# Fitting a minibinder to an archaeal phosphatase domain

The site posed a problem of mixed chemistry: strands rich in aliphatic and aromatic side chains lay beside loops bearing charged and polar groups. A partner had to cover the greasy surface without leaving buried polar groups unpaired. The target was a serine/threonine specific protein phosphatase domain-containing protein from Candidatus Bathyarchaeota archaeon, possibly a single domain of it. No affinity was measured; all structures and outcomes here were predictions.

Target sequence: MPVHLENRFRTKGSEAYLQLRELFNHLYTGVVITNRYILLHGGAPSQAKTVTDIAYAHKNHPKQIHLEEILWNDPWTGIKGTIASPRGAGKLFGEDVTTKLLKMLNVKALIRGHQSCTDGYRSIHGGRVLTIFSRKGAPYNNKQGAYLHLDISQKQKTPKQLLCSIHKF

Starting minibinder, 71 residues: MLTPEELIKAAIKLEEELDKENPDAELAPVITIARDEKGTLIISIGEVPKPAIDEFFKKLGKLAGIDVSNN

Folding the sequences together gives this model.
């Protein structure tokens, strides 16, 4: 089993590992690094009111919209709430939605993928949303991809300090 | 045996390879995390074709030196 060791970890600040196999078996929607970060594929679920709404988004799909938004939402500048997405699924979400999510989960930033970026990363919503895109070249036309090196043993990082965790390729 | 960073780079390359082999398949999100000896988390956020999910984790586990019999 390629990931059985990772099945033993639910993330906390000092033991932040992802249980990858369980996530894929259940289509888990994200990873919480306790008191630090929420990792999602797409974006903030705008209608989620509790951690439970996020944790069970897969089981409640399609009756609840949370999984669709987690997978398909993109952050956008200059809007309140959400507006229709050109993707045809999910929504564009504003900084108010980001702030609500971060407060609900007691974390400092959302780290997500989903959108290609010319330099492999993009920071938006005042540094509270970091997009990383871990592929480059065709068909995405980005010049660089990115991945992260996060040292979670240190104190809480500012948005600028989070950008120092990016490694481009 | 790959370092944690080499493992994440290998996962990224494997995702690309599997995508090319499955060009019309629906994609599933994947978050890959490795931890180095200093406790640094090395993280990629990507996608794998749904039919290739088992192959992805089998190959990634082999690269990581994970043995099912040690469970």
């Amino acid at each position: 089993m390629p990931v059985h060791l990772e099945n033993r970890f639910r993330t906390k600040g000092s033991e932040a590992y992802l249980q990858l196999r369980e996530l894929f078996n259940h289509l888990y929607t994200g990873v919480v690094i306790t008191n630090r970060y929420i990792l999602l594929h797409g974006g903030a679920p705008s209608q989620a009111k509790t951690v439970t709404d996020i944790a069970y988004a897969h089981k409640n799909h399609p009756k609840q919209i949370h999984l669709e938004e987690i997978l398909w939402n993109d952050p956008w500048t200059g809007i309140k709430g959400t507006i229709a997405s050109p993707r045809g699924a999910g929504k564009l979400f504003g900084e108010d939605v980001t702030t609500k999510l971060l407060k609900m989960l007691n974390v400092k930033a959302l780290i997500r993928g989903h959108q290609s970026c010319t330099d492999g990363y993009r920071s938006i919503h005042g540094g509270r949303v970091l997009t990383i895109f871990s592929r480059k070249g065709a068909p995405y036309n980005n010049k660089q991809g990115a991945y992260l090196h996060l040292d979670i043993s240190q104190k809480q990082k500012t948005p600028k300090q989070l950008l120092c965790s990016i490694h481009k390729f | 045996m790959l370092t944690p960073e080499e493992l994440i780079k290998a996962a990224i390359k494997l995702e690309e390879e599997l995508d090319k082999e499955n060009p019309d398949a629906e994609l599933a999100p994947v978050i890959t995390i490795a931890r180095d000896e200093k406790g640094t988390l090395i993280i990629s956020i990507g996608e794998v074709p749904k039919p290739a999910i088992d192959e992805f984790f089998k190959k990634l586990g082999k690269l990581a030196g994970i043995d099912v019999s040690n469970n």

The binder initially laid its second strand along target L148 to L150 and its first helix over target Y147. Each step was made on the parent sequence, the best design up to that point. Residues not marked as the target's belong to the binder.

## Step 1

F to R at position 57 replaced a second-helix ring that rested on target L20. The variant showed a large predicted loss in affinity relative to the parent sequence, and no reliable complex emerged. A charge probably suited this leucine contact poorly in this background.

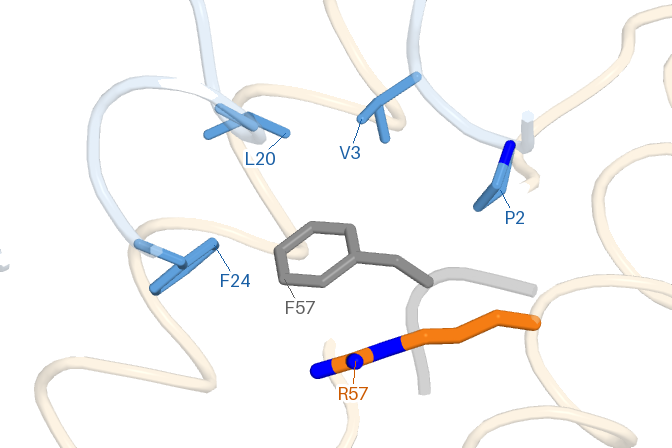
F to R at position 57, overlaid on the earlier pose near target L20 and F24, with the old side chain gray, the new one orange and target residues blue. The close-ups each come from a single predicted structure, whose polar contacts are dashed; the text follows the consensus of the predictions, so the two can differ.

## Step 2

D to E at position 19 came with I to Y at position 53. D19, in the first helix, formed a salt bridge with target R135, while I53 grazed target F24. The pair was predicted to enhance affinity and became the parent sequence. E19 kept the bridge, Y53 found no lasting partner, and M1 gained contact with target T11. Glutamate's longer reach may have helped, but neither replacement was tested alone.

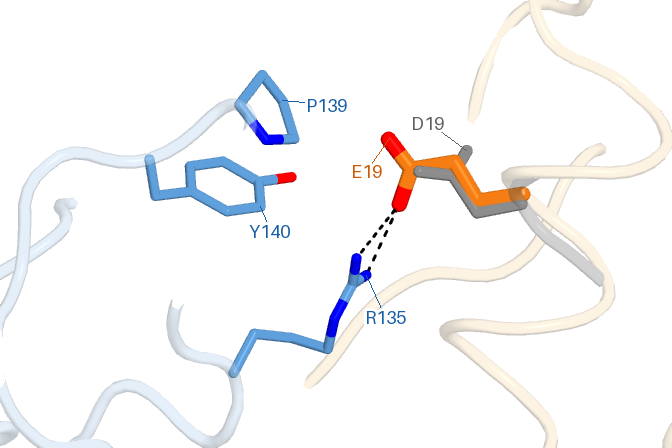
D to E at position 19, with target R135, P139 and Y140.

## Step 3

A to M at position 34 enlarged a first-strand residue that brushed target Y17. The parent sequence was predicted to remain the better binder. M34 only skimmed target Y17 and L18, and M1 left target T11. The added bulk apparently found no pocket to fill.

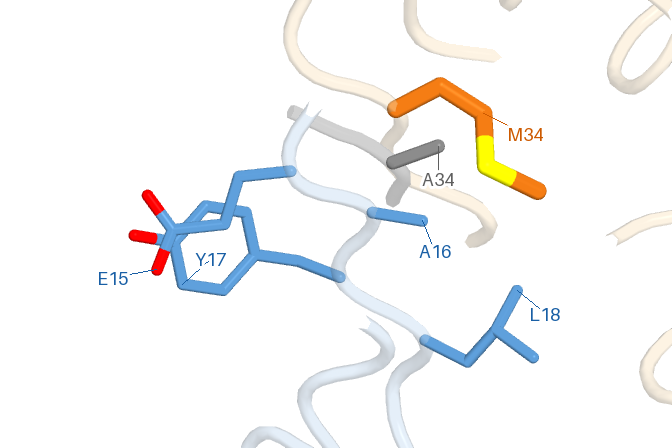
A to M at position 34, with target Y17 and L18.

## Step 4

This step combined R to T at position 35, I to V at position 45 and E to Q at position 47. R35 lay against target Y17 with a backbone hydrogen bond, though near the like charge of target R8. I45 touched target I111, R112, I132 and S134, and E47 hydrogen-bonded to target H41.

Versus the parent sequence, the variant was predicted to bind worse. In a shifted pose, T35 had no steady partner, V45 kept target I132 and S134 but exchanged I111 and R112 for G113, and Q47 bonded to target Y140. The cost could not be divided among them.

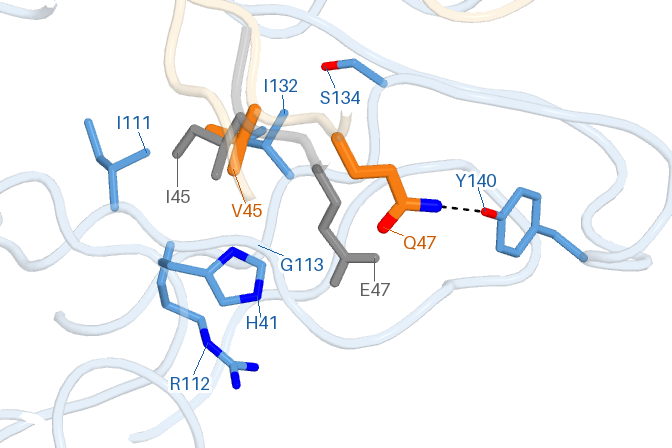
I to V at position 45 and E to Q at position 47, with target H41, I111, I132 and Y140.

## Step 5

R to L at position 35 changed only the arginine beside target Y17. It left the modelled hold on the target much looser. L35 settled on target F9, the pose moved, and L60 and I66 lost their contacts. Relieving the nearby like charge was evidently not enough; arginine's long side chain may have helped position this strand.

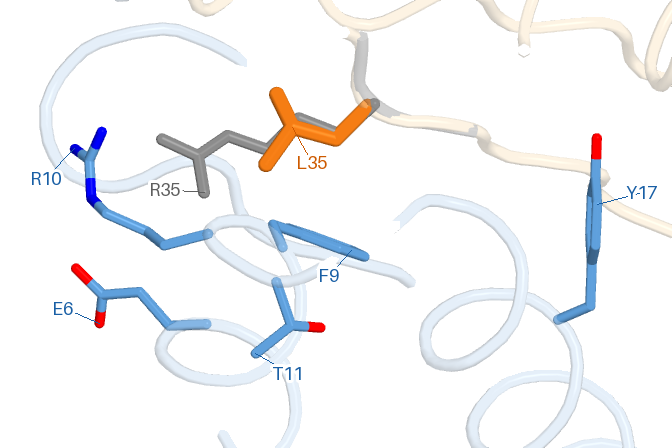
R to L at position 35, with target F9, R10 and Y17.

## Step 6

I to V at position 31 accompanied Y to W at position 53 and F to Y at position 57. I31 sat on target V31 and L39, Y53 had no steady contact, and F57 met target L20. Predicted affinity fell relative to the parent sequence. The binder shifted, with W53 on target L20, Y57 on target L18 and V31 scarcely reaching target L39. Thinner first-strand packing was one possible cause.

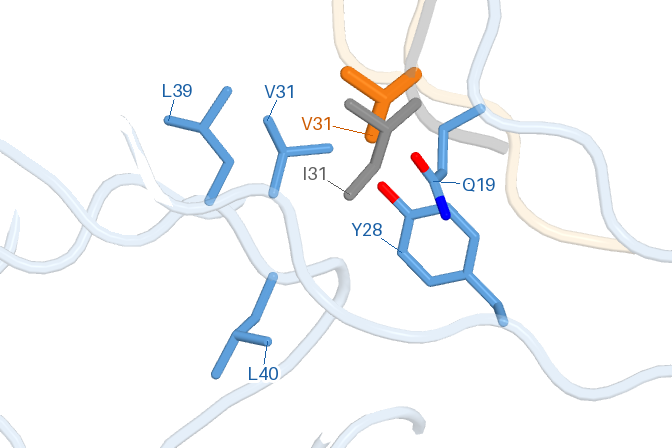
I to V at position 31, with target V31, L39 and L40.

## Step 7

K to V at position 9 shortened a first-helix residue lying on target Y147. It was predicted to reduce affinity. V9 still touched the ring, but a hydrogen bond from the I45 backbone to target S134 disappeared. Valine's poor helix propensity may have unsettled the region.

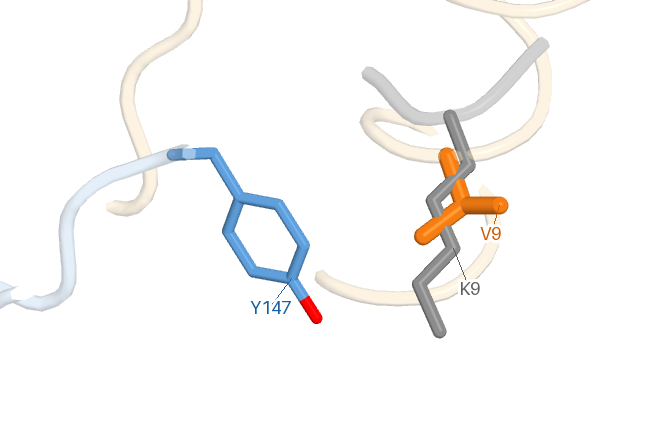
K to V at position 9, with target Y147.

## Step 8

The replacements were D to R at position 36, I to V at position 42 and E to L at position 47. D36 grazed target E15, I42 covered target Y147 and H149, and E47 bonded to target H41. The parent sequence was the far better binder in the prediction. With no dependable pose, the contacts offered no explanation, although leucine could not have kept E47's hydrogen bond.

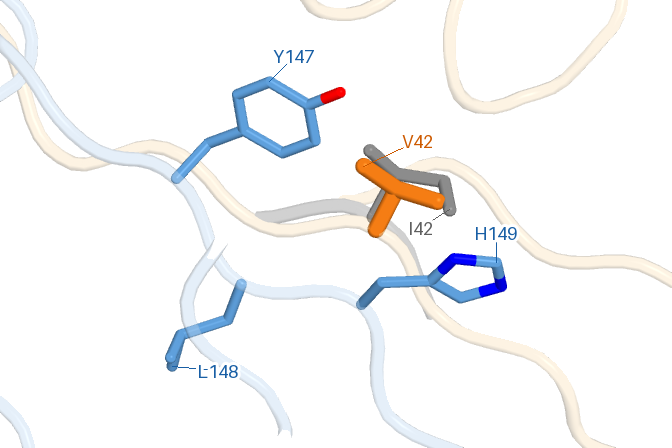
I to V at position 42, with target Y147, L148 and H149.

## Step 9

P to D at position 29 altered a first-strand residue nestled against target H41 and L71. The variant was expected to bind far worse than the parent sequence, and it could not be placed with confidence. Aspartate probably sacrificed both nonpolar packing and proline's backbone restraint.

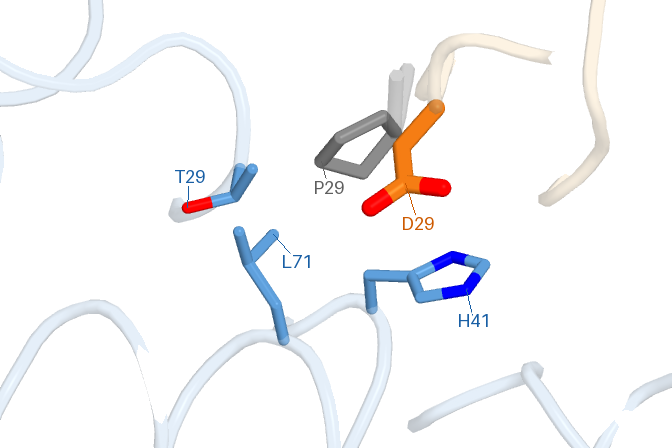
P to D at position 29, with target H41 and L71.

## Step 10

I to V at position 12 removed one carbon from a first-helix residue touching target S134 and F169. The predicted hold became much looser. V12 met target S134 and R135 but missed F169, and E5 lost target H149. A new salt bridge from E16 to target R135 did not compensate, suggesting that isoleucine's reach helped seat the helix.

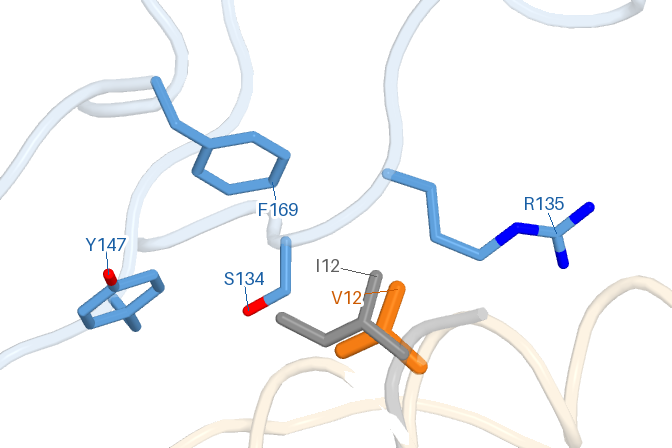
I to V at position 12, with target S134, R135 and F169.

## Step 11

P to D at position 29 was paired with T to K at position 40. P29 contacted target H41 and L71, and T40 contacted target H149 and L150. The pair showed a large computed loss in affinity and gave no credible pose. Aspartate alone had done the same, so little was learned about the lysine.

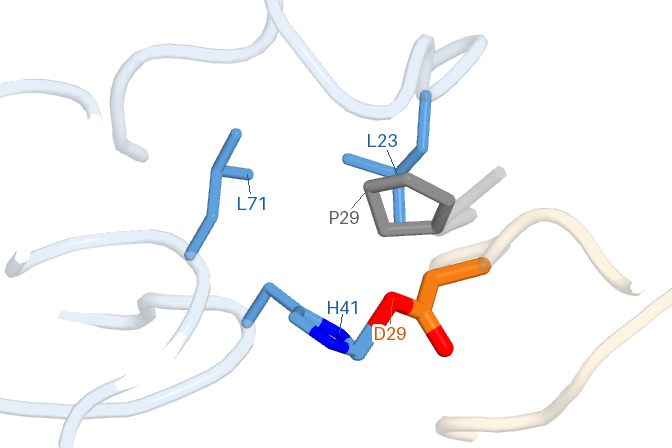
P to D at position 29, with target L23, H41 and L71.

## Step 12

This step made E to D at position 16, A to N at position 34 and G to N at position 39. E16 leaned on target R135, A34 brushed target Y17, and G39 grazed target L150 and I152. The set was predicted to be affinity-reducing. Yet D16 formed a salt bridge with target R135, N34 bonded to the backbone of target A16, and N39 paired its backbone with target I152. Contacts lost by M1 and I66 may have offset these gains.

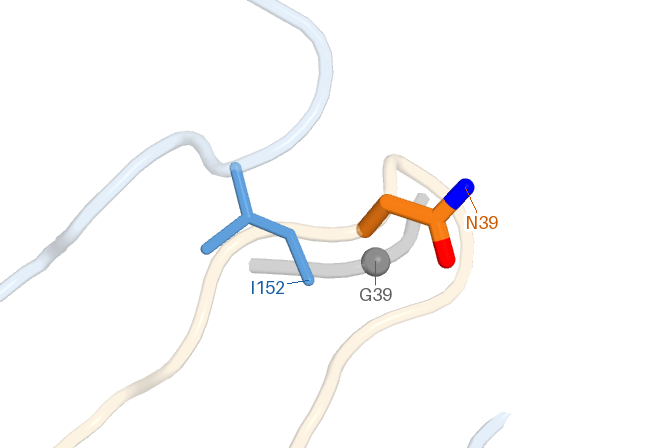
G to N at position 39, with target I152.

## Step 13

E to R at position 5 came with E to F at position 16. E5 hydrogen-bonded to target Y147 and H149, and E16 lay against target R135. The parent sequence was predicted to outperform the variant by a wide margin. No trustworthy complex formed, perhaps because the helix lost two carboxylates facing hydrogen-bond donors.

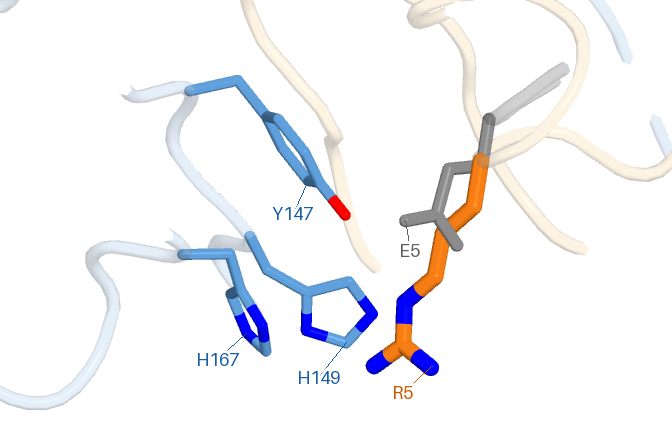
E to R at position 5, with target Y147, H149 and H167.

## Step 14

K to A at position 9, E to K at position 37 and L to Y at position 60 changed residues touching target Y147, S14 and L18, respectively. Versus the parent sequence, the modelled variant bound worse. A9 and K37 held no steady contacts, and Y60 moved to target L27 as the binder repositioned. Lost contact with target Y147 may have contributed.

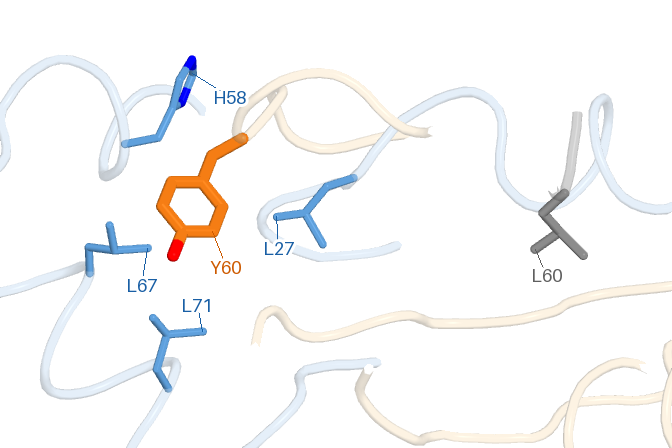
L to Y at position 60, with the old binder overlaid on the new pose near target L27, L67 and L71.

## Step 15

I to V at position 42 was joined by S to T at position 44 and A to H at position 64. I42 covered target Y147 and H149, S44 skimmed target S134 and Y147, and A64 touched target F9. The computed hold was left far looser. V42 kept its partners and T44 met target S134, but H64 lay at target Y28, G30 and V32 in a shifted pose. K9 and I12 lost contacts, so a displaced first helix was a plausible cause.

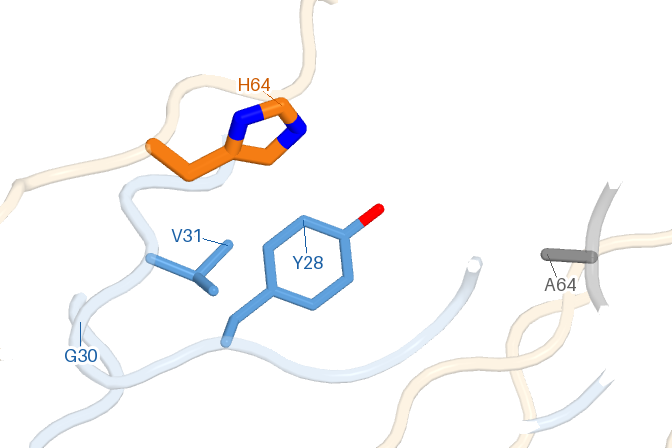
A to H at position 64, with the old binder overlaid on the new pose near target Y28, G30 and V31.

## Step 16

I to M at position 42 and E to D at position 47 altered the second strand's contacts with target Y147 and H149 and with target H41, respectively. Predicted affinity dropped steeply relative to the parent sequence. M42 retained only target H149, D47 hardly reached target H41, and I45 lost a backbone bond to target S134. Either replacement could have loosened the strand.

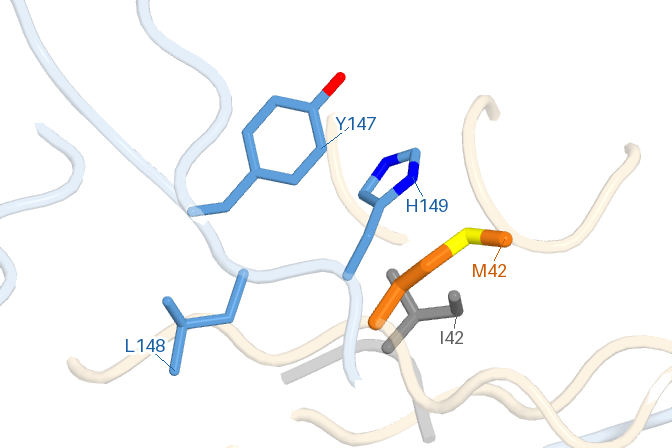
I to M at position 42, with target Y147, L148 and H149.

## Step 17

The replacements were M to E at position 1, I to K at position 12 and I to V at position 42. M1 touched target T11, I12 touched target S134 and F169, and I42 touched target Y147 and H149. The combination was predicted to be strongly affinity-reducing and yielded no reliable pose. Lysine was a suspect, given the sensitivity of position 12, but was not isolated.

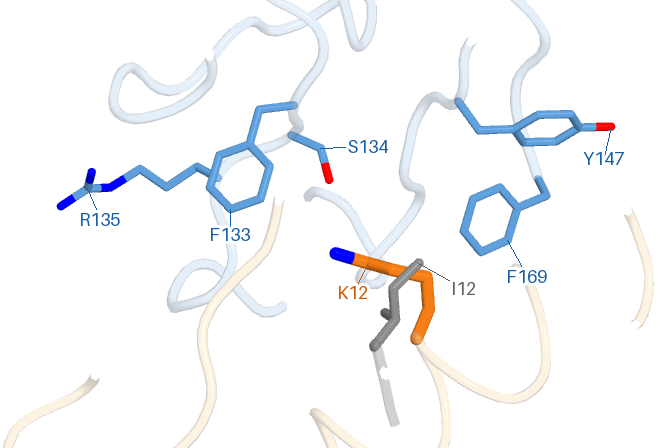
I to K at position 12, with target S134, R135 and F169.

## Step 18

I to M at position 45 came with F to R at position 57 and I to V at position 66. I45 contacted target I111, R112, I132 and S134, F57 target L20, and I66 target F9. The variant was predicted to outperform the parent sequence and took its place.

In a shifted pose, M45 kept the old partners and added target G113 and a backbone-to-backbone bond with target S134. R57 only grazed target L27, and V66 had no steady contact. Methionine's flexible reach may have helped, though it was never tested alone. The new pose perhaps spared R57 the cost seen in step 1.

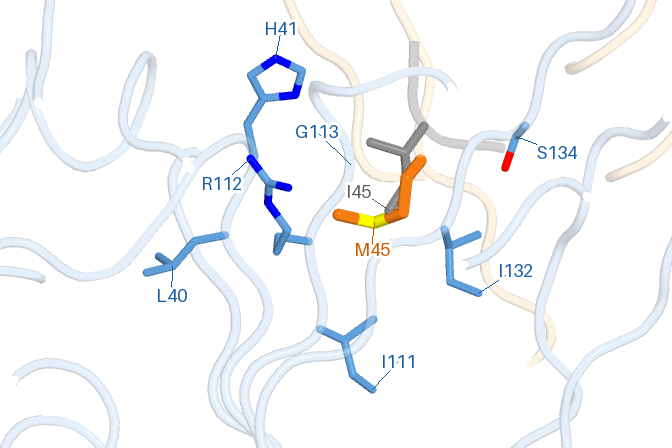
I to M at position 45, with target I111, R112, G113, I132 and S134.

## Step 19

I to S at position 42 put a small polar group where isoleucine had covered target Y147 and H149. The variant was predicted to bind better than the parent sequence and was retained. S42 hydrogen-bonded to target H149, while E5 lost its own bond to that histidine. The pose shifted, G39 paired with the backbone of target I152, and I33 and L41 gained packing on target L39 and L150. Serine probably supplied a polar partner that valine and methionine could not, while letting the strand settle.

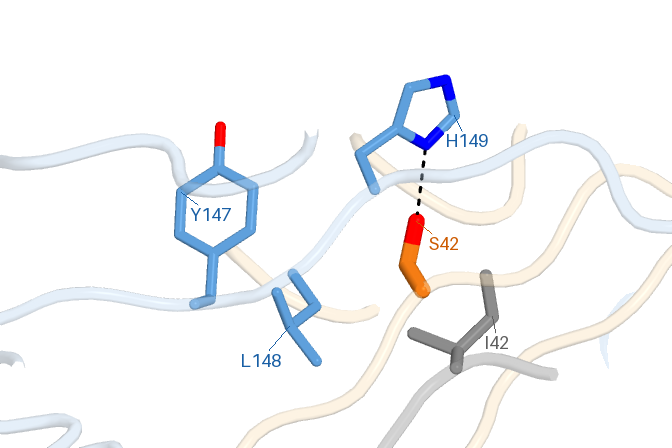
I to S at position 42, with target Y147, L148 and H149.

## The final design and what the target favored

The best design carried E19, S42, M45, Y53, R57 and V66 from steps 2, 18 and 19. Its interface was modelled with confidence, and it was predicted to bind far better than the start.

Final sequence: MLTPEELIKAAIKLEEELEKENPDAELAPVITIARDEKGTLSISMGEVPKPAYDEFRKKLGKLAGVDVSNN

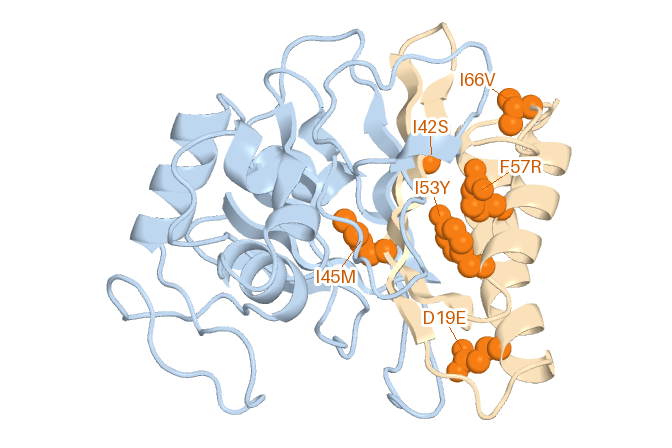
The final complex, with the target pale blue, the binder pale orange and side chains differing from the start as orange spheres.

The predictions favored a second strand paired through the backbones of G39, L41, I43 and M45 with target I152, L150, L148 and S134. Along it, they favored a small hydroxyl at position 42 for target H149 and, less certainly, a long nonpolar side chain at 45 for target I111 and I132. I31, I33 and I43 covered target L39, while E19 and E47 ended up paired with target R135. In the first helix, E5, I8 and K9 met target Y147, and isoleucine at 12 reached target F169.

The predictions argued against valine at 9 or 12, aspartate at 29, methionine at 34 and leucine at 35. Arginine at 57 was costly alone and tolerated with other replacements. New salt bridges or hydrogen bonds did not by themselves improve predicted binding, particularly when existing packing was lost.